The target is VapC from a Nitrososphaerota archaeon, a ribonuclease of a family known from toxin–antitoxin systems. The site is a helical surface where aliphatic side chains lie among charged ones, and the binder is a 66-residue miniprotein. All structures and binding outcomes here come from prediction, and none has been measured in an assay.

Target sequence: MKIFIDTSVLSDLKLPEVADEMVKRRLGADEFYLSAITHFQVLWGYSSAGLSAEKYERLLEVTEMGIAPVTRLDSEEAARMKPKRGDLLDALIAACVKRHDANIWTSDKDFLKFLPKARTRLV

Starting binder: MSKKERRRNEEYKKLKRLIKQYKKAPPEERAKLYDEIVKEAKANPDDPAFSILYRLFKRIKREMDK

Structure prediction before any mutation:
Amino acid sequence: MKIFIDTSVLSDLKLPEVADEMVKRRLGADEFYLSAITHFQVLWGYSSAGLSAEKYERLLEVTEMGIAPVTRLDSEEAARMKPKRGDLLDALIAACVKRHDANIWTSDKDFLKFLPKARTRLV
Amino acid sequence: MSKKERRRNEEYKKLKRLIKQYKKAPPEERAKLYDEIVKEAKANPDDPAFSILYRLFKRIKREMDK
């Protein structure tokens, strides 16, 4: 199973129950990803605050998460979702999740605008 | 890089070294290394990388104890 992590869940990885589940699934052959959009959102947060992204870089190293590129097909799919201006990035992320036949872990119910409940785990 | 971030990086590298040492250690040395690993893993409770690394270590320990 492929699983995308949203920005809302990255900080929750410090919690023992969330960390345990991620490790258990990874050892059980589940693969974890960030979309390139999510990666941008995190780096943009650090750069906008004038902060080093070392904490995030350590997290990427230890989790070995893949960073999935955004493709032409994702752009076309996201456009078909007809997202409002405030949802453009979420639609692109959702298109990426769909193309990978993956699930997403998020605390943001707004992903249900673009992904079925079966693909969305609210954490 | 700030002094806090540099210190946290050094602590993370130390934790990785201790885990590598544990994997190579004879059984009589493991208990002391385990205590050091637990201490280092709990040094930065707000950093998810420490929590994840500790959880991965516990899986390694479980396999070695079989």

The binder's third helix lies across the target's Leu13, Ala19, Val23, Leu59 and Val62, while its first helix faces Glu54, Arg58 and Glu61. Each mutant is made from the parent sequence, meaning the best design so far, and compared with it. Mutations always refer to the binder.

We begin with p.Met1Ser, at a terminal residue that rests on the target's Glu54. The prediction places this mutant level with the parent sequence, which stays. Serine finds no steady partner, so the methionine contact seems dispensable.

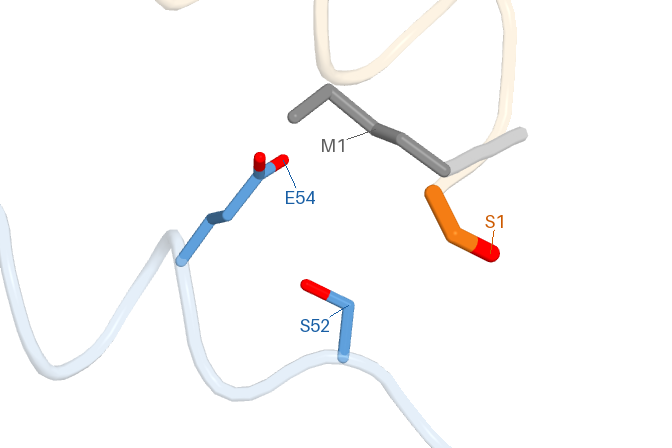
The p.Met1Ser mutation near target Ser52 and Glu54, with the old side chain gray, the new one orange and target residues blue. The close-ups each come from a single predicted structure, whose polar contacts are dashed; the text counts only contacts that most of the models share.

The mutation p.Ile52Trp replaces a helix 3 residue nestled among the target's Ala19, Val23, Val62 and Thr63. Predicted binding falls sharply, and no reliable pose emerges. The indole is probably too bulky for this hydrophobic patch.

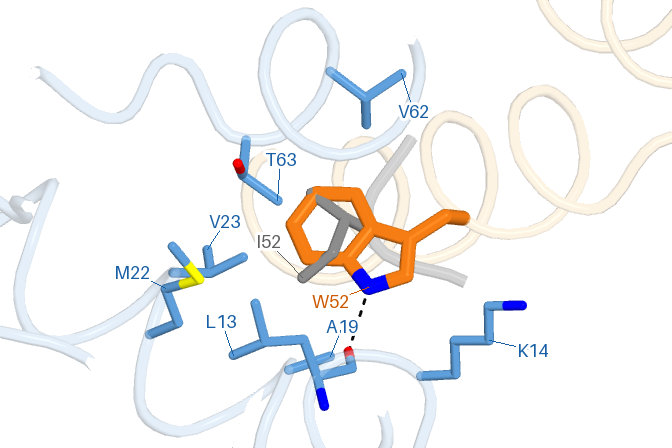
The p.Ile52Trp mutation among target Ala19, Met22, Val23, Val62 and Thr63.

At the start of helix 3, p.Pro48Lys removes a ring that sits against the target's Leu13, Lys14, Lys55 and Leu59. Modelled binding is reduced, and the binder's placement becomes uncertain. Lysine would bring a positive charge among leucines and other lysines, and it lacks proline's rigidity.

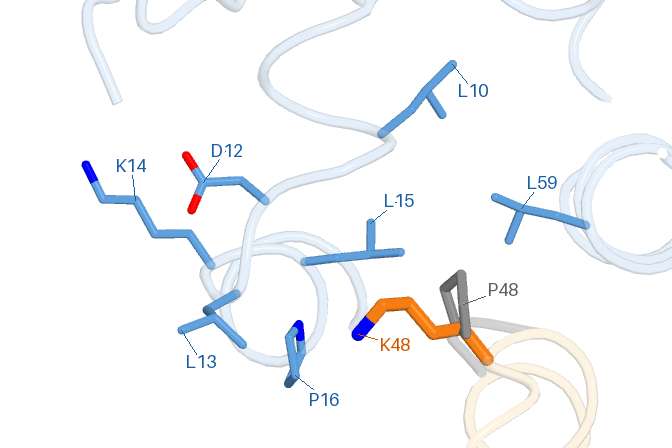
The p.Pro48Lys mutation beside target Leu13, Lys14 and Leu59.

With p.Ile52Gln we return to the isoleucine lying between the target's Ala19, Val23, Val62 and Thr63. This change seems to hurt predicted binding badly, leaving no trustworthy pose. Glutamine is much nearer isoleucine in size than tryptophan is, so the position apparently needs hydrophobicity as well as fit.

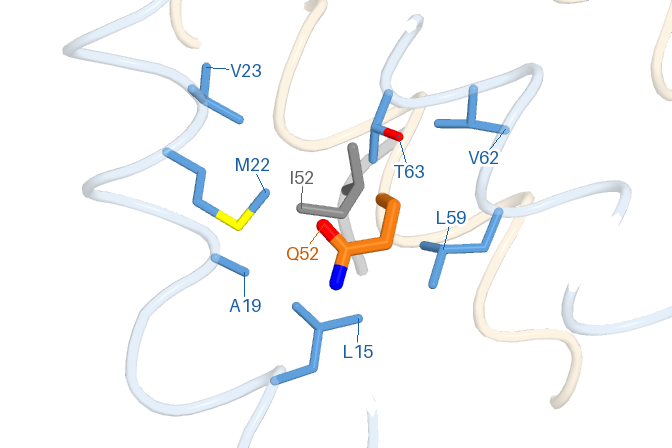
The p.Ile52Gln mutation facing target Ala19, Val23, Val62 and Thr63.

Further along helix 3 is p.Arg55Ala/p.Arg59Asn. Arg55 lies over the target's Pro16, Ala19 and Val23 and forms a salt bridge with Asp20, while Arg59 touches its Lys24 and Leu27. The pair renders the binder far more potent in the model, and this becomes the parent sequence. Ala55 still meets Ala19, Asp20 and Val23, Asn59 keeps Leu27, and the binder's Lys58 takes over the salt bridge. Shorter side chains may let the helix seat more comfortably, with less positive charge near the target's Lys24, but neither mutation can be credited alone.

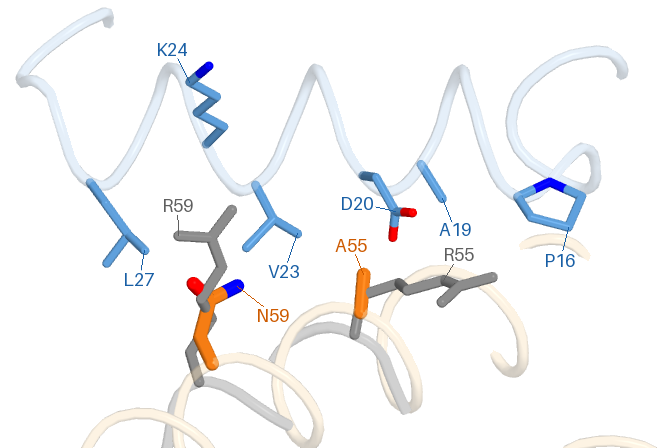
The p.Arg55Ala/p.Arg59Asn mutations opposite target Ala19, Asp20, Val23, Lys24 and Leu27.

The mutation p.Phe50His alters a helix 3 residue that only grazes the target's Arg58. The prediction puts it far below the parent sequence, without a dependable pose. So slight a contact does not explain this; perhaps the phenylalanine supports the binder's own core.

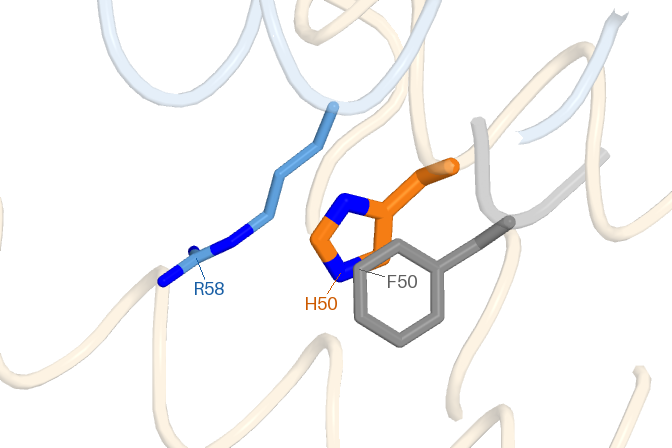
The p.Phe50His mutation near target Arg58.

In helix 1, p.Tyr12Pro replaces a ring that covers the target's Arg58, Glu61 and Val62 and hydrogen bonds to Glu61. Computed binding drops steeply, and the model cannot settle on a pose. Proline gives up the aromatic surface and probably disrupts the helix too.

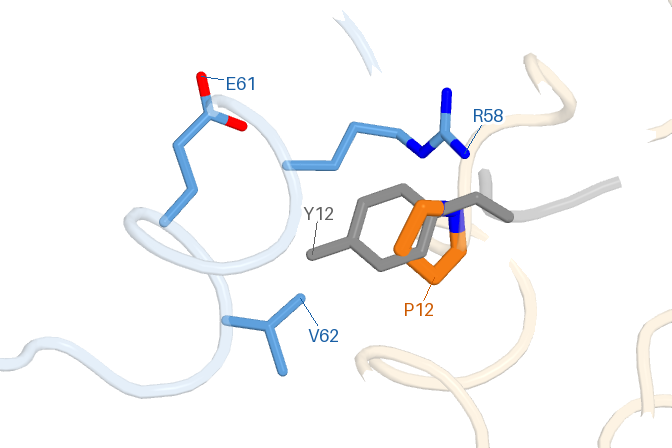
The p.Tyr12Pro mutation beside target Arg58, Glu61 and Val62.

The mutant p.Arg8Asp/p.Ser51Asp changes both contacting helices. Arg8 leans on the target's Arg58 despite their like charges, and Ser51 touches its Lys14 and hydrogen bonds to that residue's backbone. Predicted binding is reduced, and the binder adopts a different pose, with Asp8 just brushing the target's Lys14 and Asp51 hydrogen bonding to its Tyr46. Aspartate cannot donate a hydrogen bond as serine can, which may matter, though the two changes are not separable.

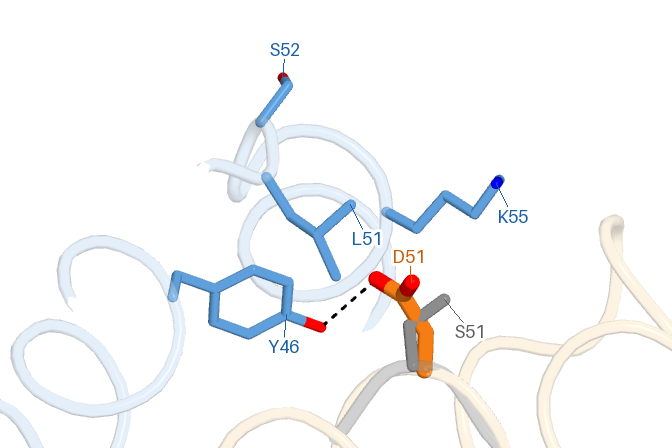
The p.Ser51Asp mutation near target Tyr46, Leu51 and Lys55, with the old binder laid onto the new pose.

In p.Glu5Asp/p.Ala55Gly, we shorten a helix 1 glutamate paired with the target's Arg58 and remove a methyl group touching its Ala19, Asp20 and Val23. The combination seems very damaging to modelled binding, and no convincing pose remains. Aspartate may fall short of the arginine, or glycine may lose packing and loosen helix 3.

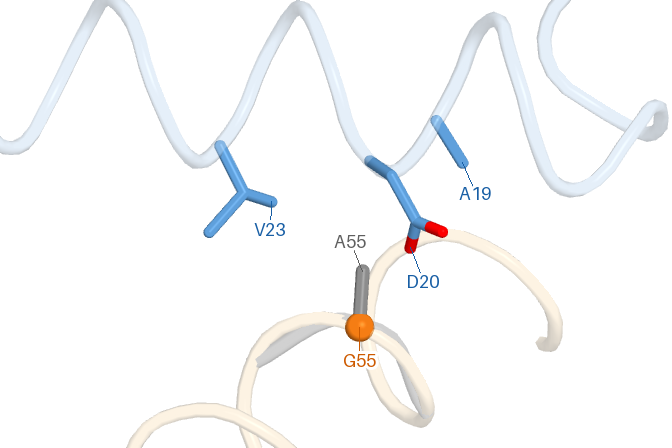
The p.Ala55Gly mutation near target Ala19, Asp20 and Val23, with the mutant laid onto the earlier pose.

The mutant p.Ala49Val/p.Lys58Gln enlarges a helix 3 alanine lying against the target's Arg58 and neutralizes the lysine paired with its Asp20. The binder is predicted to be much less potent. The pose shifts, bringing Val49 to the target's Ser11 and Lys14 and Gln58 to the target's Ala49, while binder residues 1, 5 and 46 lose contacts. Crowding at position 49, the missing salt bridge, or both could be responsible.

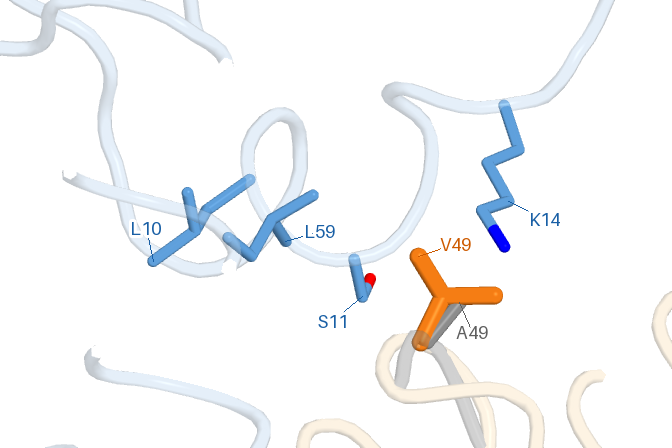
The p.Ala49Val mutation near target Ser11, Lys14 and Leu59, with the old binder laid onto the new pose.

Both residues changed in p.Tyr12His/p.Leu53Phe touch the target's Val62, and the tyrosine also engages Arg58 and Glu61. The model places this mutant well beneath the parent sequence and offers no secure pose. Histidine is smaller and more polar than tyrosine, and phenylalanine may crowd the valine, but we cannot divide the blame.

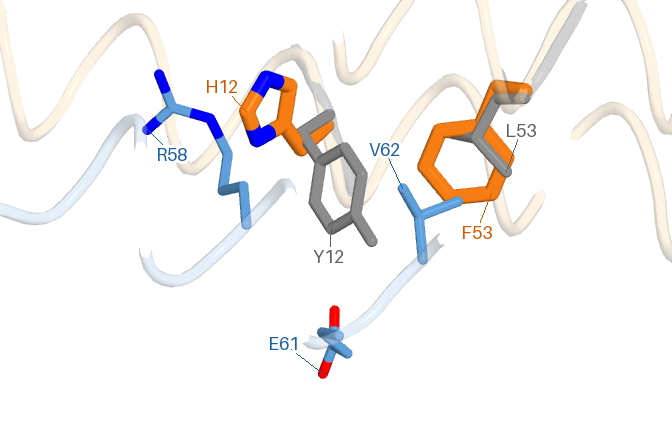
The p.Tyr12His/p.Leu53Phe mutations around target Arg58, Glu61 and Val62, with the mutant laid onto the earlier pose.

The mutation p.Tyr12Phe removes only the hydroxyl that hydrogen bonds to the target's Glu61. Predicted binding goes up, and we carry the change forward. The ring still covers Arg58, Glu61 and Val62. Alongside the proline and histidine mutants, this suggests that a hydrophobic ring is what counts, and that the hydroxyl may not repay the cost of shedding its water.

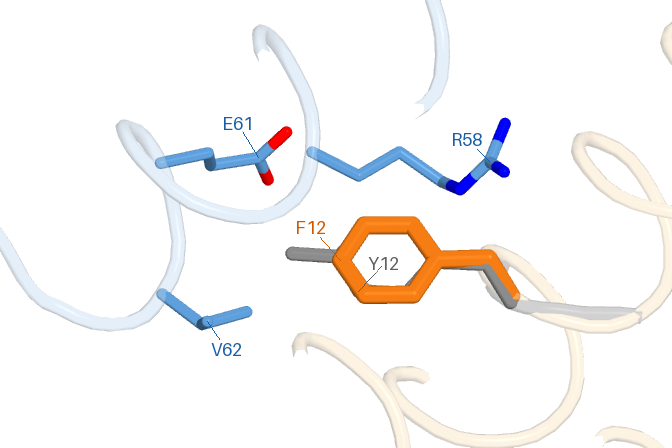
The p.Tyr12Phe mutation against target Arg58, Glu61 and Val62.

With p.Ser51Asn, we enlarge the serine bonded to the backbone of the target's Lys14. Computed binding is reduced, so serine stays. Asparagine bonds to the backbones of both Leu13 and Lys14, but the binder's Ile52 trades Leu13 for Val23, and its Ala55 loses Ala19. The larger side chain probably nudges the helix out of place, as aspartate may also have done.

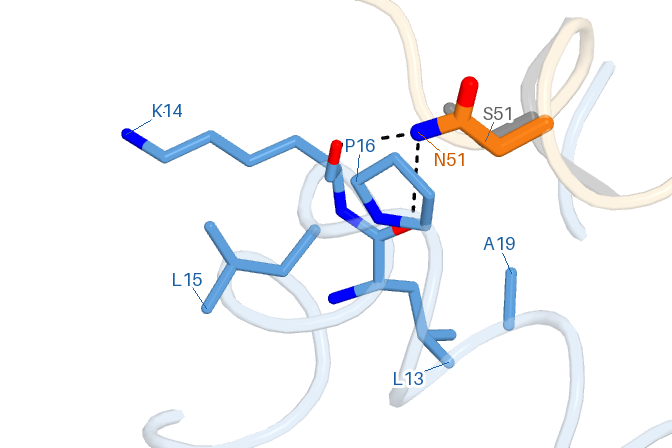
The p.Ser51Asn mutation beside target Leu13, Lys14 and Ala19.

The mutation p.Arg8Ile replaces the helix 1 arginine lying against the target's Arg58. It seems to help predicted binding and joins the parent sequence. Isoleucine keeps the packing without the repulsion. Charge relief may not be the whole story, since aspartate here fared worse, albeit alongside another mutation.

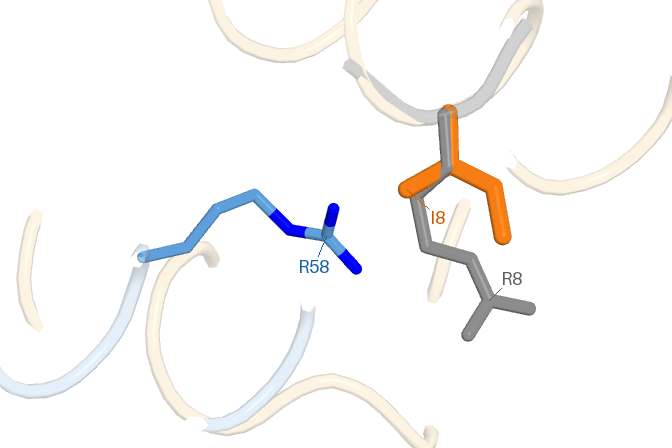
The p.Arg8Ile mutation against target Arg58.

In helix 3, p.Phe57Val changes a residue with no persistent target contact. The binder is neither more nor less potent in the model, and the parent sequence stands. Valine also stays clear of the target.

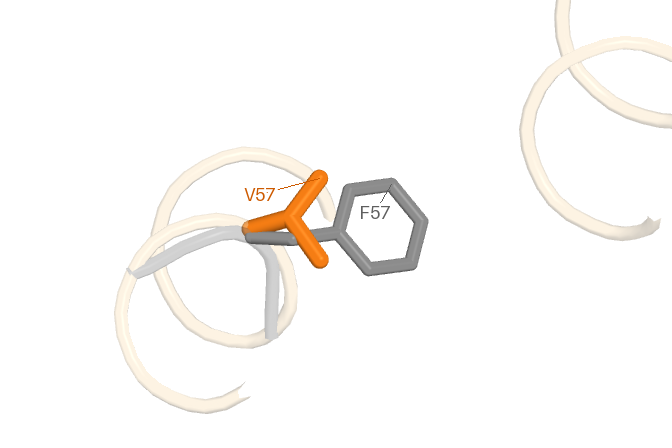
The p.Phe57Val mutation, with no target residue close enough to draw.

Near the C-terminus, p.Met64Ala trims another residue outside the interface. The prediction places it about level with the parent sequence, which is retained. Alanine makes no lasting contact either, so there is presumably little to gain or lose.

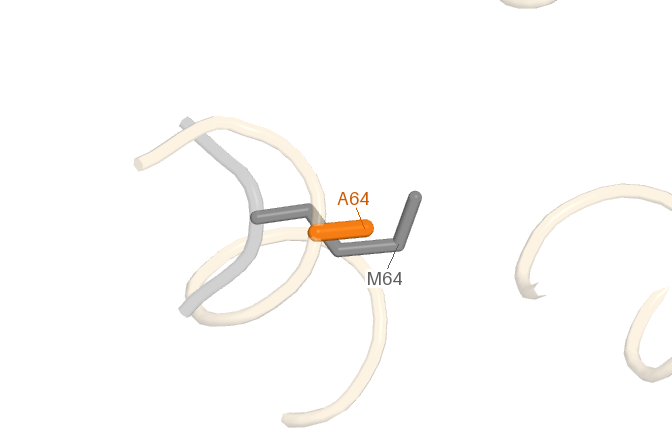
The p.Met64Ala mutation, with no target residue within drawing range.

In the loop before helix 3, p.Asp46Thr replaces a residue that forms a salt bridge with the target's Lys14 and a backbone hydrogen bond with its Lys55. Modelled binding goes down, and the mutant is set aside. Threonine loses both interactions and only skims Lys55, suggesting that the negative charge helps hold this loop against the target.

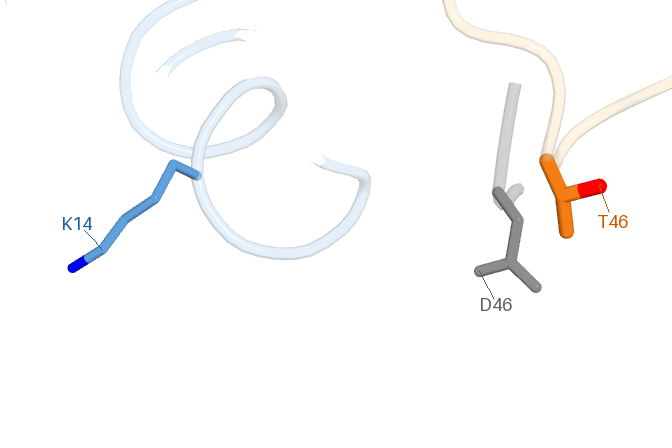
The p.Asp46Thr mutation near target Lys14.

The best design is therefore p.Arg8Ile/p.Tyr12Phe/p.Arg55Ala/p.Arg59Asn. It has a confidently modelled interface and is predicted to bind far better than the starting binder.

Final binder: MSKKERRINEEFKKLKRLIKQYKKAPPEERAKLYDEIVKEAKANPDDPAFSILYALFKNIKREMDK

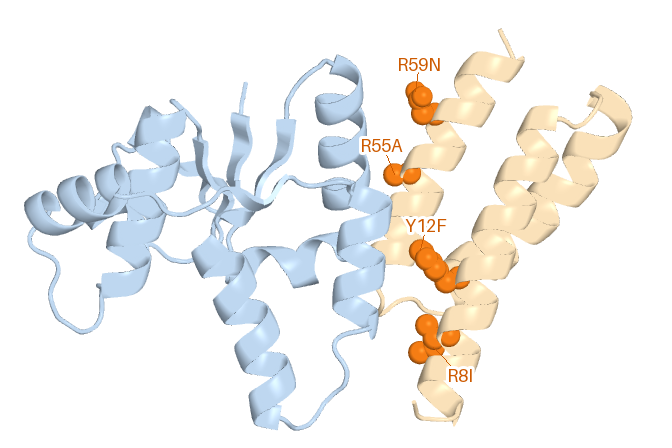
The final complex, with the target pale blue, the binder pale orange and side chains that differ from the start shown as orange spheres.

For this target, the predictions favor a close-fitting helix 3, with Pro48 against the target's Leu13 and Leu59, aliphatic Ile52 among its Ala19, Val62 and Thr63, and small Ser51 bonded to its Lys14 backbone. They prefer alanine and asparagine at binder positions 55 and 59, as a pair, over arginines. On helix 1 they favor hydrophobic Ile8 and Phe12 over the target's Arg58. Around these, the binder's Asp46 pairs with the target's Lys14, Glu5 and Asp47 with Arg58, Lys16 with Glu61, and Lys58 with Asp20, although only Asp46 among them is tested alone.

The predictions argue against bulky or polar residues at binder position 52, enlarging Ser51, lysine at 48, histidine at 50, proline at 12 and positive charge at 8. More tentatively, because the evidence comes from double mutants, they favor keeping Ala49 and Leu53 and avoiding glycine at 55. Positions 1, 57 and 64 tolerate the smaller residues tried.